# Fitting a nanobody to a DUF2493 domain-containing protein

The site on this target, a DUF2493 domain-containing protein from Pseudonocardiaceae, posed a mixed chemical problem. A helix bearing aromatic and aliphatic side chains lay beside a strand with available backbone groups, and acidic loops flanked both. A binder had to cover the nonpolar surface without stranding the polar groups around it.

Target sequence: MTRSRILVTGSRDWMDQPFIEYILATWRRHYPDAVLVHGDCRGADRMAGEIWSHWGLPVEAHPADWGTHGHAAGPRRNQRMVTLGADICLAFLTPSSRGTRHCAQLAEAAGIPVYRYVPEESP

Starting nanobody sequence: QWQLVESGGGLVQAGGSLRLSCTASGFISSVAGMGWYRQTAGNEREWVAFITSDGRTSYADSVKGRFTISRDNAKNTVYLQMNSLKPEDTAVYYCAALLLRNPFSQYYKYYWGQGTPVTVSS

Structure prediction before any mutation:
Amino acid sequence: MTRSRILVTGSRDWMDQPFIEYILATWRRHYPDAVLVHGDCRGADRMAGEIWSHWGLPVEAHPADWGTHGHAAGPRRNQRMVTLGADICLAFLTPSSRGTRHCAQLAEAAGIPVYRYVPEESP
Amino acid sequence: QWQLVESGGGLVQAGGSLRLSCTASGFISSVAGMGWYRQTAGNEREWVAFITSDGRTSYADSVKGRFTISRDNAKNTVYLQMNSLKPEDTAVYYCAALLLRNPFSQYYKYYWGQGTPVTVSS
């Protein structure tokens, strides 16, 4: 398959569906038939997958195997997704987004362009 | 300094309609979109509807087919037409503006209105 790949990683406590939809719609203009790749966590991952699927575009979910790997399941899943490759990584961060930061860091180290979306604090 | 002013809330019977307005004052460059959120006592604020600066609309499942969001660019105003209202729609409705210079920008911010109460009686 020669489709472009958009890797999404995001906070499990992300609640703002319209923001993710806005970002995905904009990137869809650059990658109109891409597969959306995510870790199948609640919050940003599943929101992104549902939006992309509703548009009729392919989604590739990578759930972690907590039963087999325990605490290492998330990091192993993140490494697997990054090893499979992506054209860009979109990271939706909240202050408590440690797992999202890990996936974004792995993608960056692998040479994948990473776009981090962080709320700007009010003065 | 951004300010968002909502109006149009009130008391309405179930099955009725209301039209909410939200006018932005201040400069509006870098606005990616505007939308409506609502909040009931003891609950988190939930998304209702959103319209992007290029006119694309989206809605929460609970309001699809009943609510319509629209924008008047000349007046810097966003509207929420709420039809077939149900008691479950009772909430304080907040207008929000999403500021993001472009999709490559790292930082974003929402500006919020003060809220306009809507009560739907059975």

Every structure here, like every gain, loss or neutral effect, was a computational estimate rather than a measurement. Residues were numbered sequentially along each chain, not by an antibody scheme. Each candidate was made from, and compared with, the template, meaning the best design up to that point. All mutations were in the nanobody.

## 1. Positions 32 and 100

The first candidate had proline in place of Ala32 in CDR1 and methionine in place of Leu100 in CDR3. Both original residues touched Tyr22 on the target helix, and the leucine also met Phe19. Introduced into the starting design, the pair produced a predicted gain in binding and was carried forward.

Pro32 stayed against Tyr22, while Met100 contacted target Phe19, Ile23 and Tyr117. The longer, flexible methionine may have bridged helix and strand better, but the mutations' contributions were not separated.

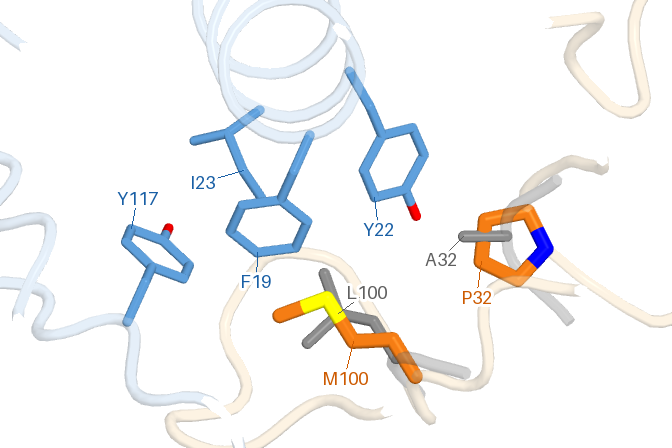
Proline in place of Ala32 and methionine in place of Leu100, with old side chains gray, new ones orange, and target Phe19, Tyr22, Ile23 and Tyr117 blue. In every panel, a dashed line is a polar contact in that particular model; a bond that most other predictions lack is treated as absent in the text.

## 2. Position 109

Tyrosine went in place of Lys109, a CDR3 residue that only grazed target Glu120 and Glu121. Predicted affinity went up sharply, and this candidate became the template.

Tyr109 lay against target Glu120, Ser122 and Pro123. Its ring probably gave this terminal loop a broad surface to settle on, worth more than lysine's loose approach to the acids.

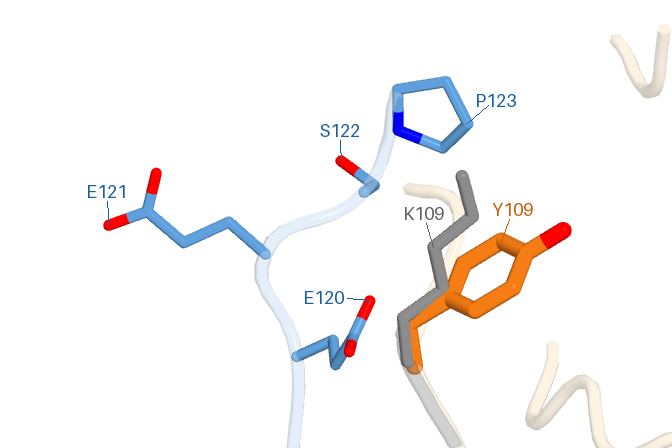
Tyrosine in place of Lys109, beside target Glu120, Glu121, Ser122 and Pro123.

## 3. Position 107

This candidate carried isoleucine in place of Tyr107, whose ring in CDR3 rested on target Val118 and Glu120. What the mutation did was greatly reduce modelled binding, so the tyrosine stayed.

Ile107 kept no lasting hold on the target, and contacts shifted at nanobody Pro103, Phe104 and Gln106. The shorter, branched side chain apparently could not replace the ring.

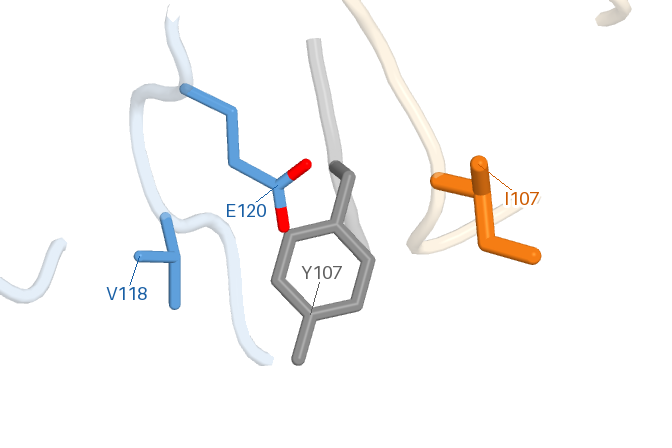
Isoleucine in place of Tyr107, near target Val118 and Glu120.

## 4. Position 109

Proline was tried in place of Tyr109, which lay along target Glu120, Ser122 and Pro123. The mutation was strongly unfavorable for predicted binding and was dropped.

The complex could not be modelled reliably. Proline removed the aromatic surface and may also have distorted the backbone beside nanobody Tyr108.

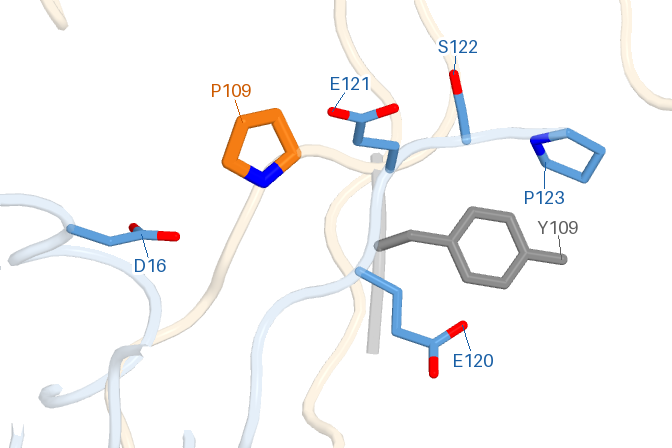
Proline in place of Tyr109, overlaid on the template's pose near target Asp16 and Glu120 through Pro123.

## 5. Positions 50 and 54

CDR2 received valine in place of Phe50 and glutamate in place of Asp54. The phenylalanine had covered target Pro18, while the aspartate just brushed target Arg29. Together the mutations produced a large loss in computed binding, and neither was kept.

No dependable binding arrangement emerged. Loss of the ring against Pro18 was a plausible cause, although the glutamate could not be excluded.

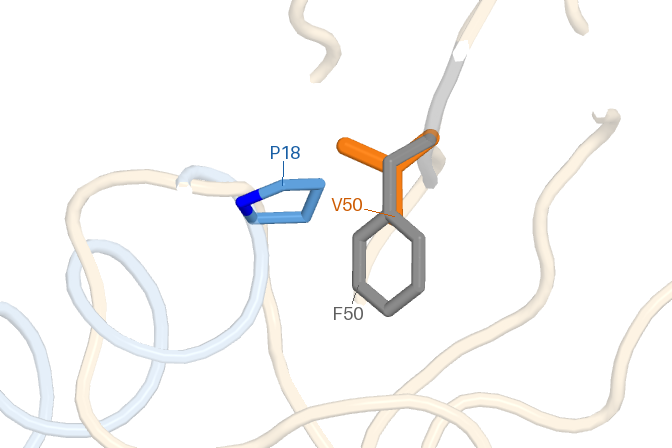
Valine in place of Phe50, overlaid on the template's pose beside target Pro18.

## 6. Position 102

Serine went in place of Asn102, a CDR3 residue without persistent target contact. Predicted affinity went up, and Ser102 joined the template.

The serine made no stable contact either, so the interface contacts did not explain the gain.

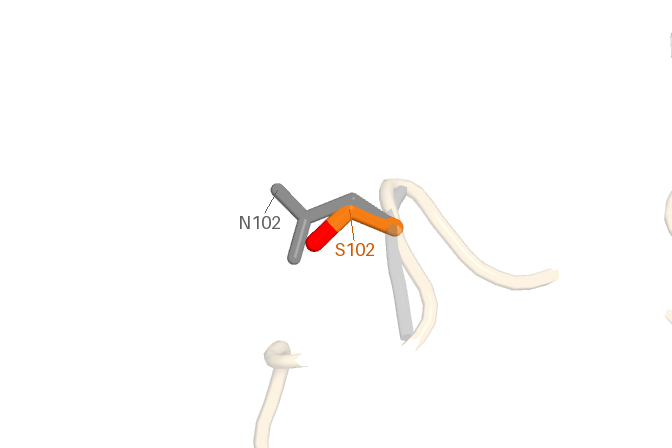
Serine in place of Asn102, with no target residue close enough to be drawn.

## 7. Position 104

This candidate had tyrosine in place of Phe104, which reached from CDR3 to target Trp27 and Tyr115. The mutation basically left modelled binding as it was, and the template kept phenylalanine.

Tyr104 retained those partners, added target Thr26 and His30, and hydrogen-bonded to the histidine. The new bond may only have repaid the cost of taking the hydroxyl out of water.

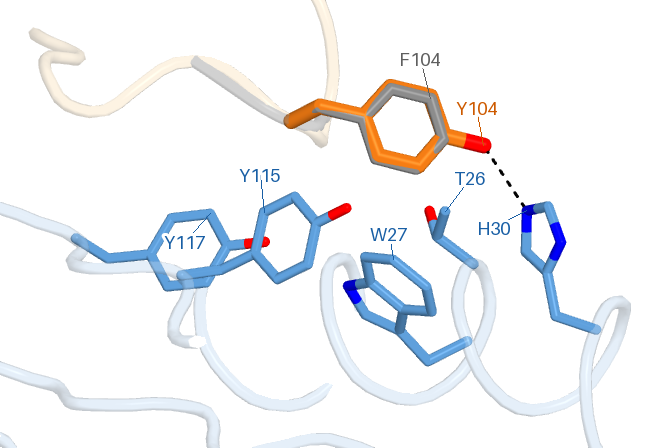
Tyrosine in place of Phe104, among target Thr26, Trp27, His30 and Tyr115.

## 8. Positions 103 and 109

Isoleucine in place of Pro103 was combined with lysine in place of Tyr109. The CDR3 proline had touched target Tyr22 and Thr26, and the tyrosine had lined the target's terminal loop. The combination was unfavorable for predicted binding and was set aside.

Ile103 added contacts with target Ile23 and Trp27, whereas Lys109 held Glu120 but lost Ser122 and Pro123. Given candidate 2, the missing ring was the likelier cause.

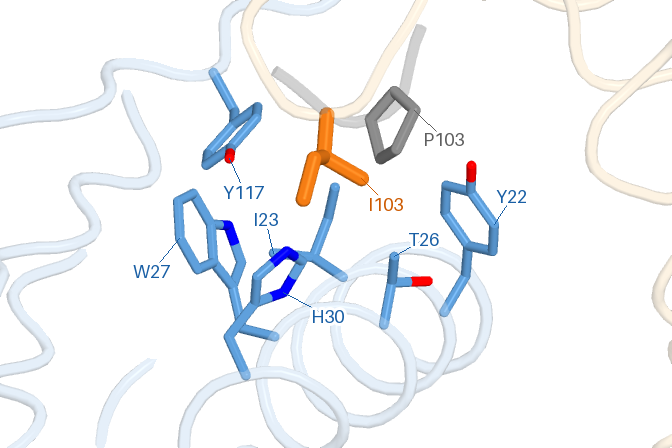
Isoleucine in place of Pro103, facing target Tyr22, Ile23, Thr26 and Trp27.

## 9. Position 32

Glycine was put in place of Pro32, which leaned on target Tyr22. Introduced into the template, it produced a large loss in predicted binding, so proline remained.

Gly32 scarcely reached Tyr22, and nanobody Tyr108 lost its hydrogen bond to target Asp16. Glycine probably both removed nonpolar contact and loosened CDR1.

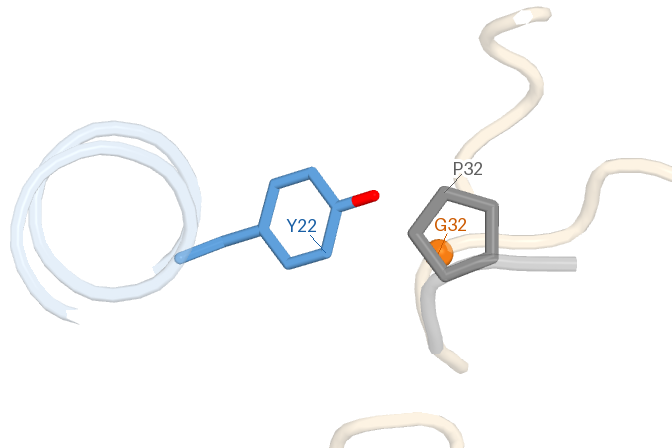
Glycine in place of Pro32, next to target Tyr22.

## 10. Position 104

Tryptophan went in place of Phe104, the ring against target Trp27 and Tyr115. Predicted affinity stayed about the same, and the template was unchanged.

Trp104 met the same residues, while nanobody Pro103 lost contact with target Tyr22. The site seemed to accommodate a larger ring without rewarding it.

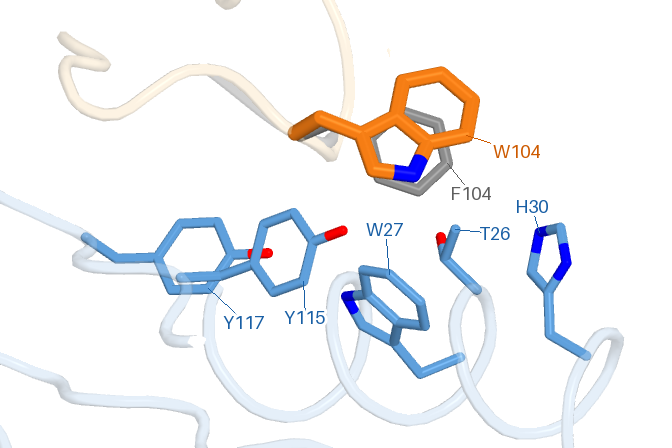
Tryptophan in place of Phe104, among target Thr26, Trp27, His30 and Tyr115.

## 11. Positions 32 and 108

This candidate combined aspartate in place of Pro32, the partner of target Tyr22, with histidine in place of Tyr108. That CDR3 tyrosine contacted target Trp14, Phe19, Val118 and Pro119, hydrogen-bonded to Asp16, and paired its backbone with those of Val118 and Glu120. The mutations reduced modelled binding severely and were discarded.

The nanobody's placement became uncertain. A charge beside Tyr22 and a smaller, more polar ring in a hydrophobic pocket could each have contributed.

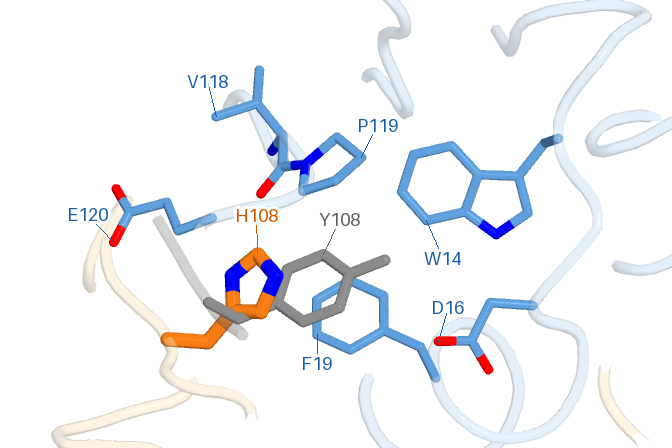
Histidine in place of Tyr108, with target Trp14, Asp16, Phe19, Val118 and Pro119.

## 12. Position 100

Tyrosine was tried in place of Met100, which sat among target Phe19, Ile23 and Tyr117. It was strongly unfavorable for computed binding, and methionine was retained.

Tyr100 kept those contacts and added target Tyr22, which nanobody Pro103 no longer touched. The rigid ring may have crowded a space better suited to an aliphatic chain.

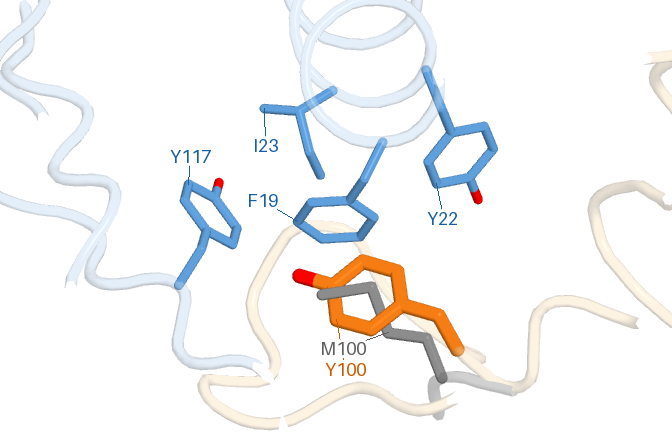
Tyrosine in place of Met100, among target Phe19, Tyr22, Ile23 and Tyr117.

## 13. Position 107

Lysine went in place of Tyr107, which covered target Val118 and Glu120. In the template, it produced a large loss in predicted binding and was not adopted.

Lys107 formed a salt bridge with Glu120 but gave up Val118, and nanobody Tyr108 lost its hydrogen bond to target Asp16. The ion pair apparently could not compensate for the ring, whose loss also accompanied shifted neighboring contacts with isoleucine.

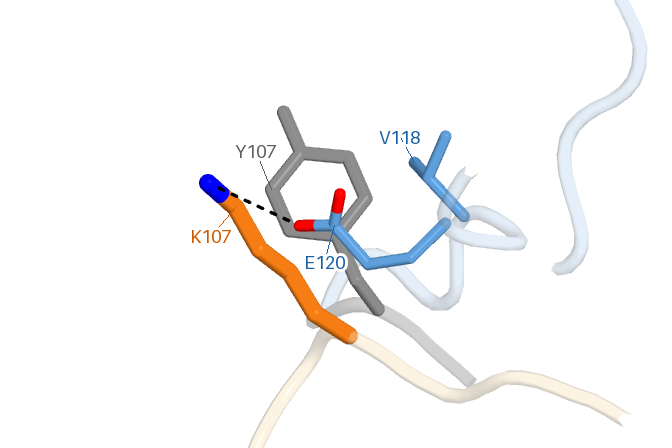
Lysine in place of Tyr107, near target Val118 and Glu120.

## 14. Position 103

Isoleucine in place of Pro103 was now tested alone. The proline touched target Tyr22 and Thr26, and its backbone hydrogen-bonded to Tyr117. Predicted affinity stayed essentially level, and the template kept proline.

Ile103 preserved these interactions and also reached target Ile23 and Trp27, perhaps trading loop rigidity for extra contact. This pointed to lysine at position 109 as the source of the loss in candidate 8.

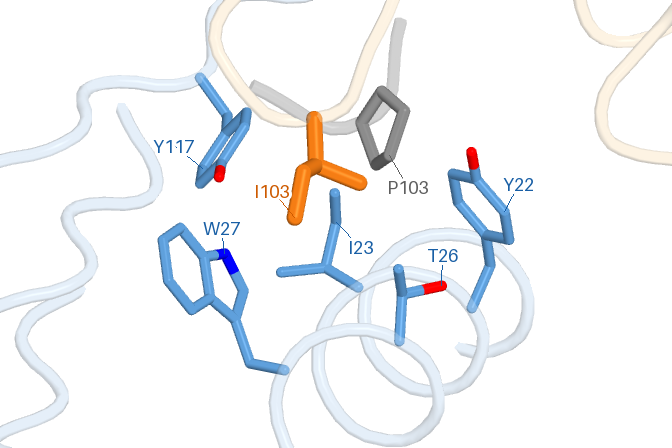
Isoleucine in place of Pro103, with target Tyr22, Ile23, Thr26, Trp27 and Tyr117.

## 15. Position 106

This candidate had tryptophan in place of Gln106, a CDR3 residue that lay against target Arg116 and Val118 and shared a backbone hydrogen bond with the valine. Its effect was to reduce modelled binding, so glutamine stayed.

Trp106 kept the backbone bond and the Arg116 contact but no longer nestled against Val118. The bulky indole probably fitted less closely along the strand.

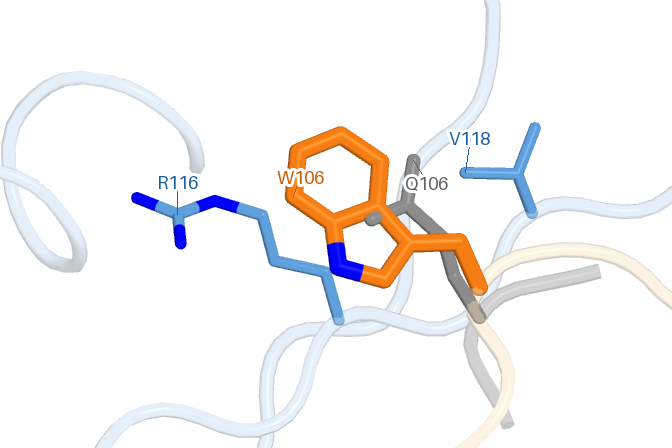
Tryptophan in place of Gln106, beside target Arg116 and Val118.

## 16. Position 108

Threonine went in place of Tyr108, which filled the pocket formed by target Trp14, Phe19, Val118 and Pro119 and bonded to Asp16. The mutation was highly unfavorable for predicted binding and was dropped.

No trustworthy pose was obtained. Threonine offered a hydroxyl, but was presumably too short to fill the pocket or reach Asp16.

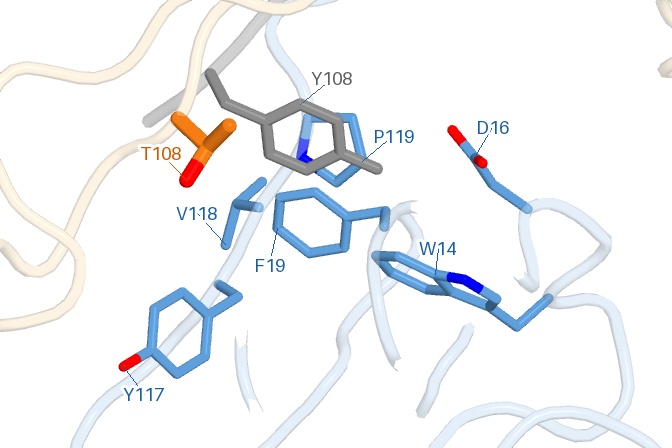
Threonine in place of Tyr108, with target Trp14, Asp16, Phe19, Val118 and Pro119.

## 17. Position 108

Isoleucine was put in place of Tyr108, in the same pocket beside target Trp14 and Phe19. It produced a large loss in computed binding, leaving the template unchanged.

The binding geometry was again unresolved. Hydrophobicity alone seemed insufficient, and the position probably depended on tyrosine's length, flat ring and hydroxyl in some combination.

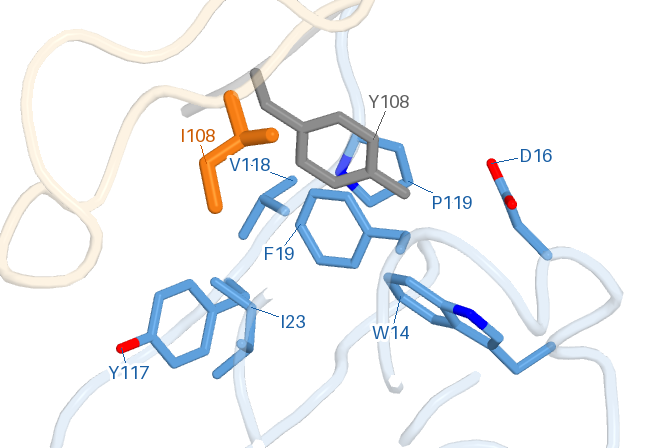
Isoleucine in place of Tyr108, with target Trp14, Asp16, Phe19, Val118 and Pro119.

## 18. Positions 54 and 106

Glutamate in place of Asp54 was paired with proline in place of Gln106. The aspartate had only skimmed target Arg29, while the glutamine rested on target Arg116 and Val118. Predicted affinity went down, and neither mutation was kept.

Glu54 formed a salt bridge with Arg29. Pro106 retained a backbone hydrogen bond with Val118 but lost the side-chain packing along the strand. That loss may have outweighed the new ion pair, though neither mutation was tested alone.

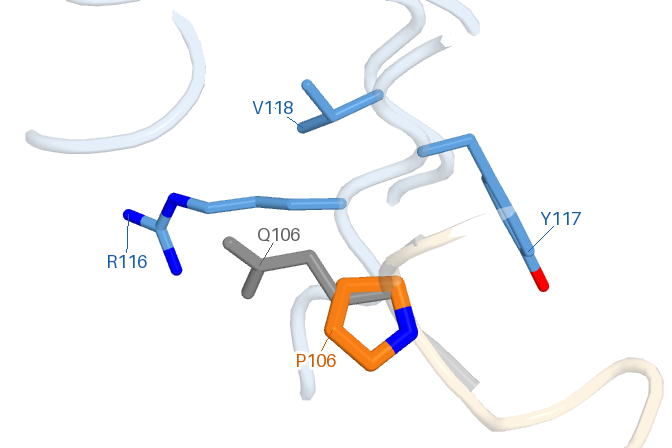
Proline in place of Gln106, beside target Arg116, Tyr117 and Val118.

## The best design and what the target favored

Candidate 6 ranked highest, carrying Pro32, Met100, Ser102 and Tyr109. Its interface was modelled with confidence, and its predicted binding was far better than that of the start.

Final sequence: QWQLVESGGGLVQAGGSLRLSCTASGFISSVPGMGWYRQTAGNEREWVAFITSDGRTSYADSVKGRFTISRDNAKNTVYLQMNSLKPEDTAVYYCAALLMRSPFSQYYYYYWGQGTPVTVSS

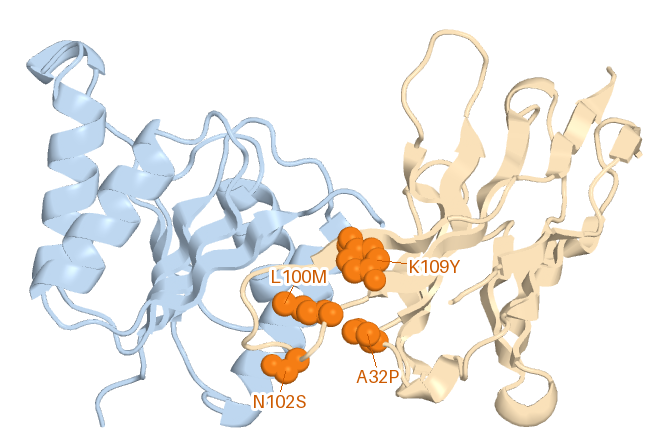
The whole final complex, with the target pale blue, the nanobody pale orange, and side chains that differ from the start as orange spheres.

The predictions favored a CDR3 that paired its backbone with target Val118 and Glu120 and presented a run of tyrosines. Tyr107 covered those same residues, Tyr108 filled the pocket by target Trp14 and Phe19 while bonding to Asp16, and Tyr109 supported the terminal loop. Just before them, glutamine at position 106 suited the strand better than tryptophan.

Against the target helix, the models preferred a flexible aliphatic chain at nanobody position 100 and a compact nonpolar residue at 32. Phe50 was best left over target Pro18, although that evidence came from a double mutation. Position 104 accepted phenylalanine, tyrosine or tryptophan, position 103 accepted proline or isoleucine, and serine was favored at 102 for reasons the contacts did not reveal.

The predictions argued against replacing the tyrosines at 107 to 109, or placing glycine at 32 or tyrosine at 100. An added hydrogen bond or salt bridge did not reliably improve a candidate, and the favored designs preserved close packing across the target's helix, strand and terminal loop.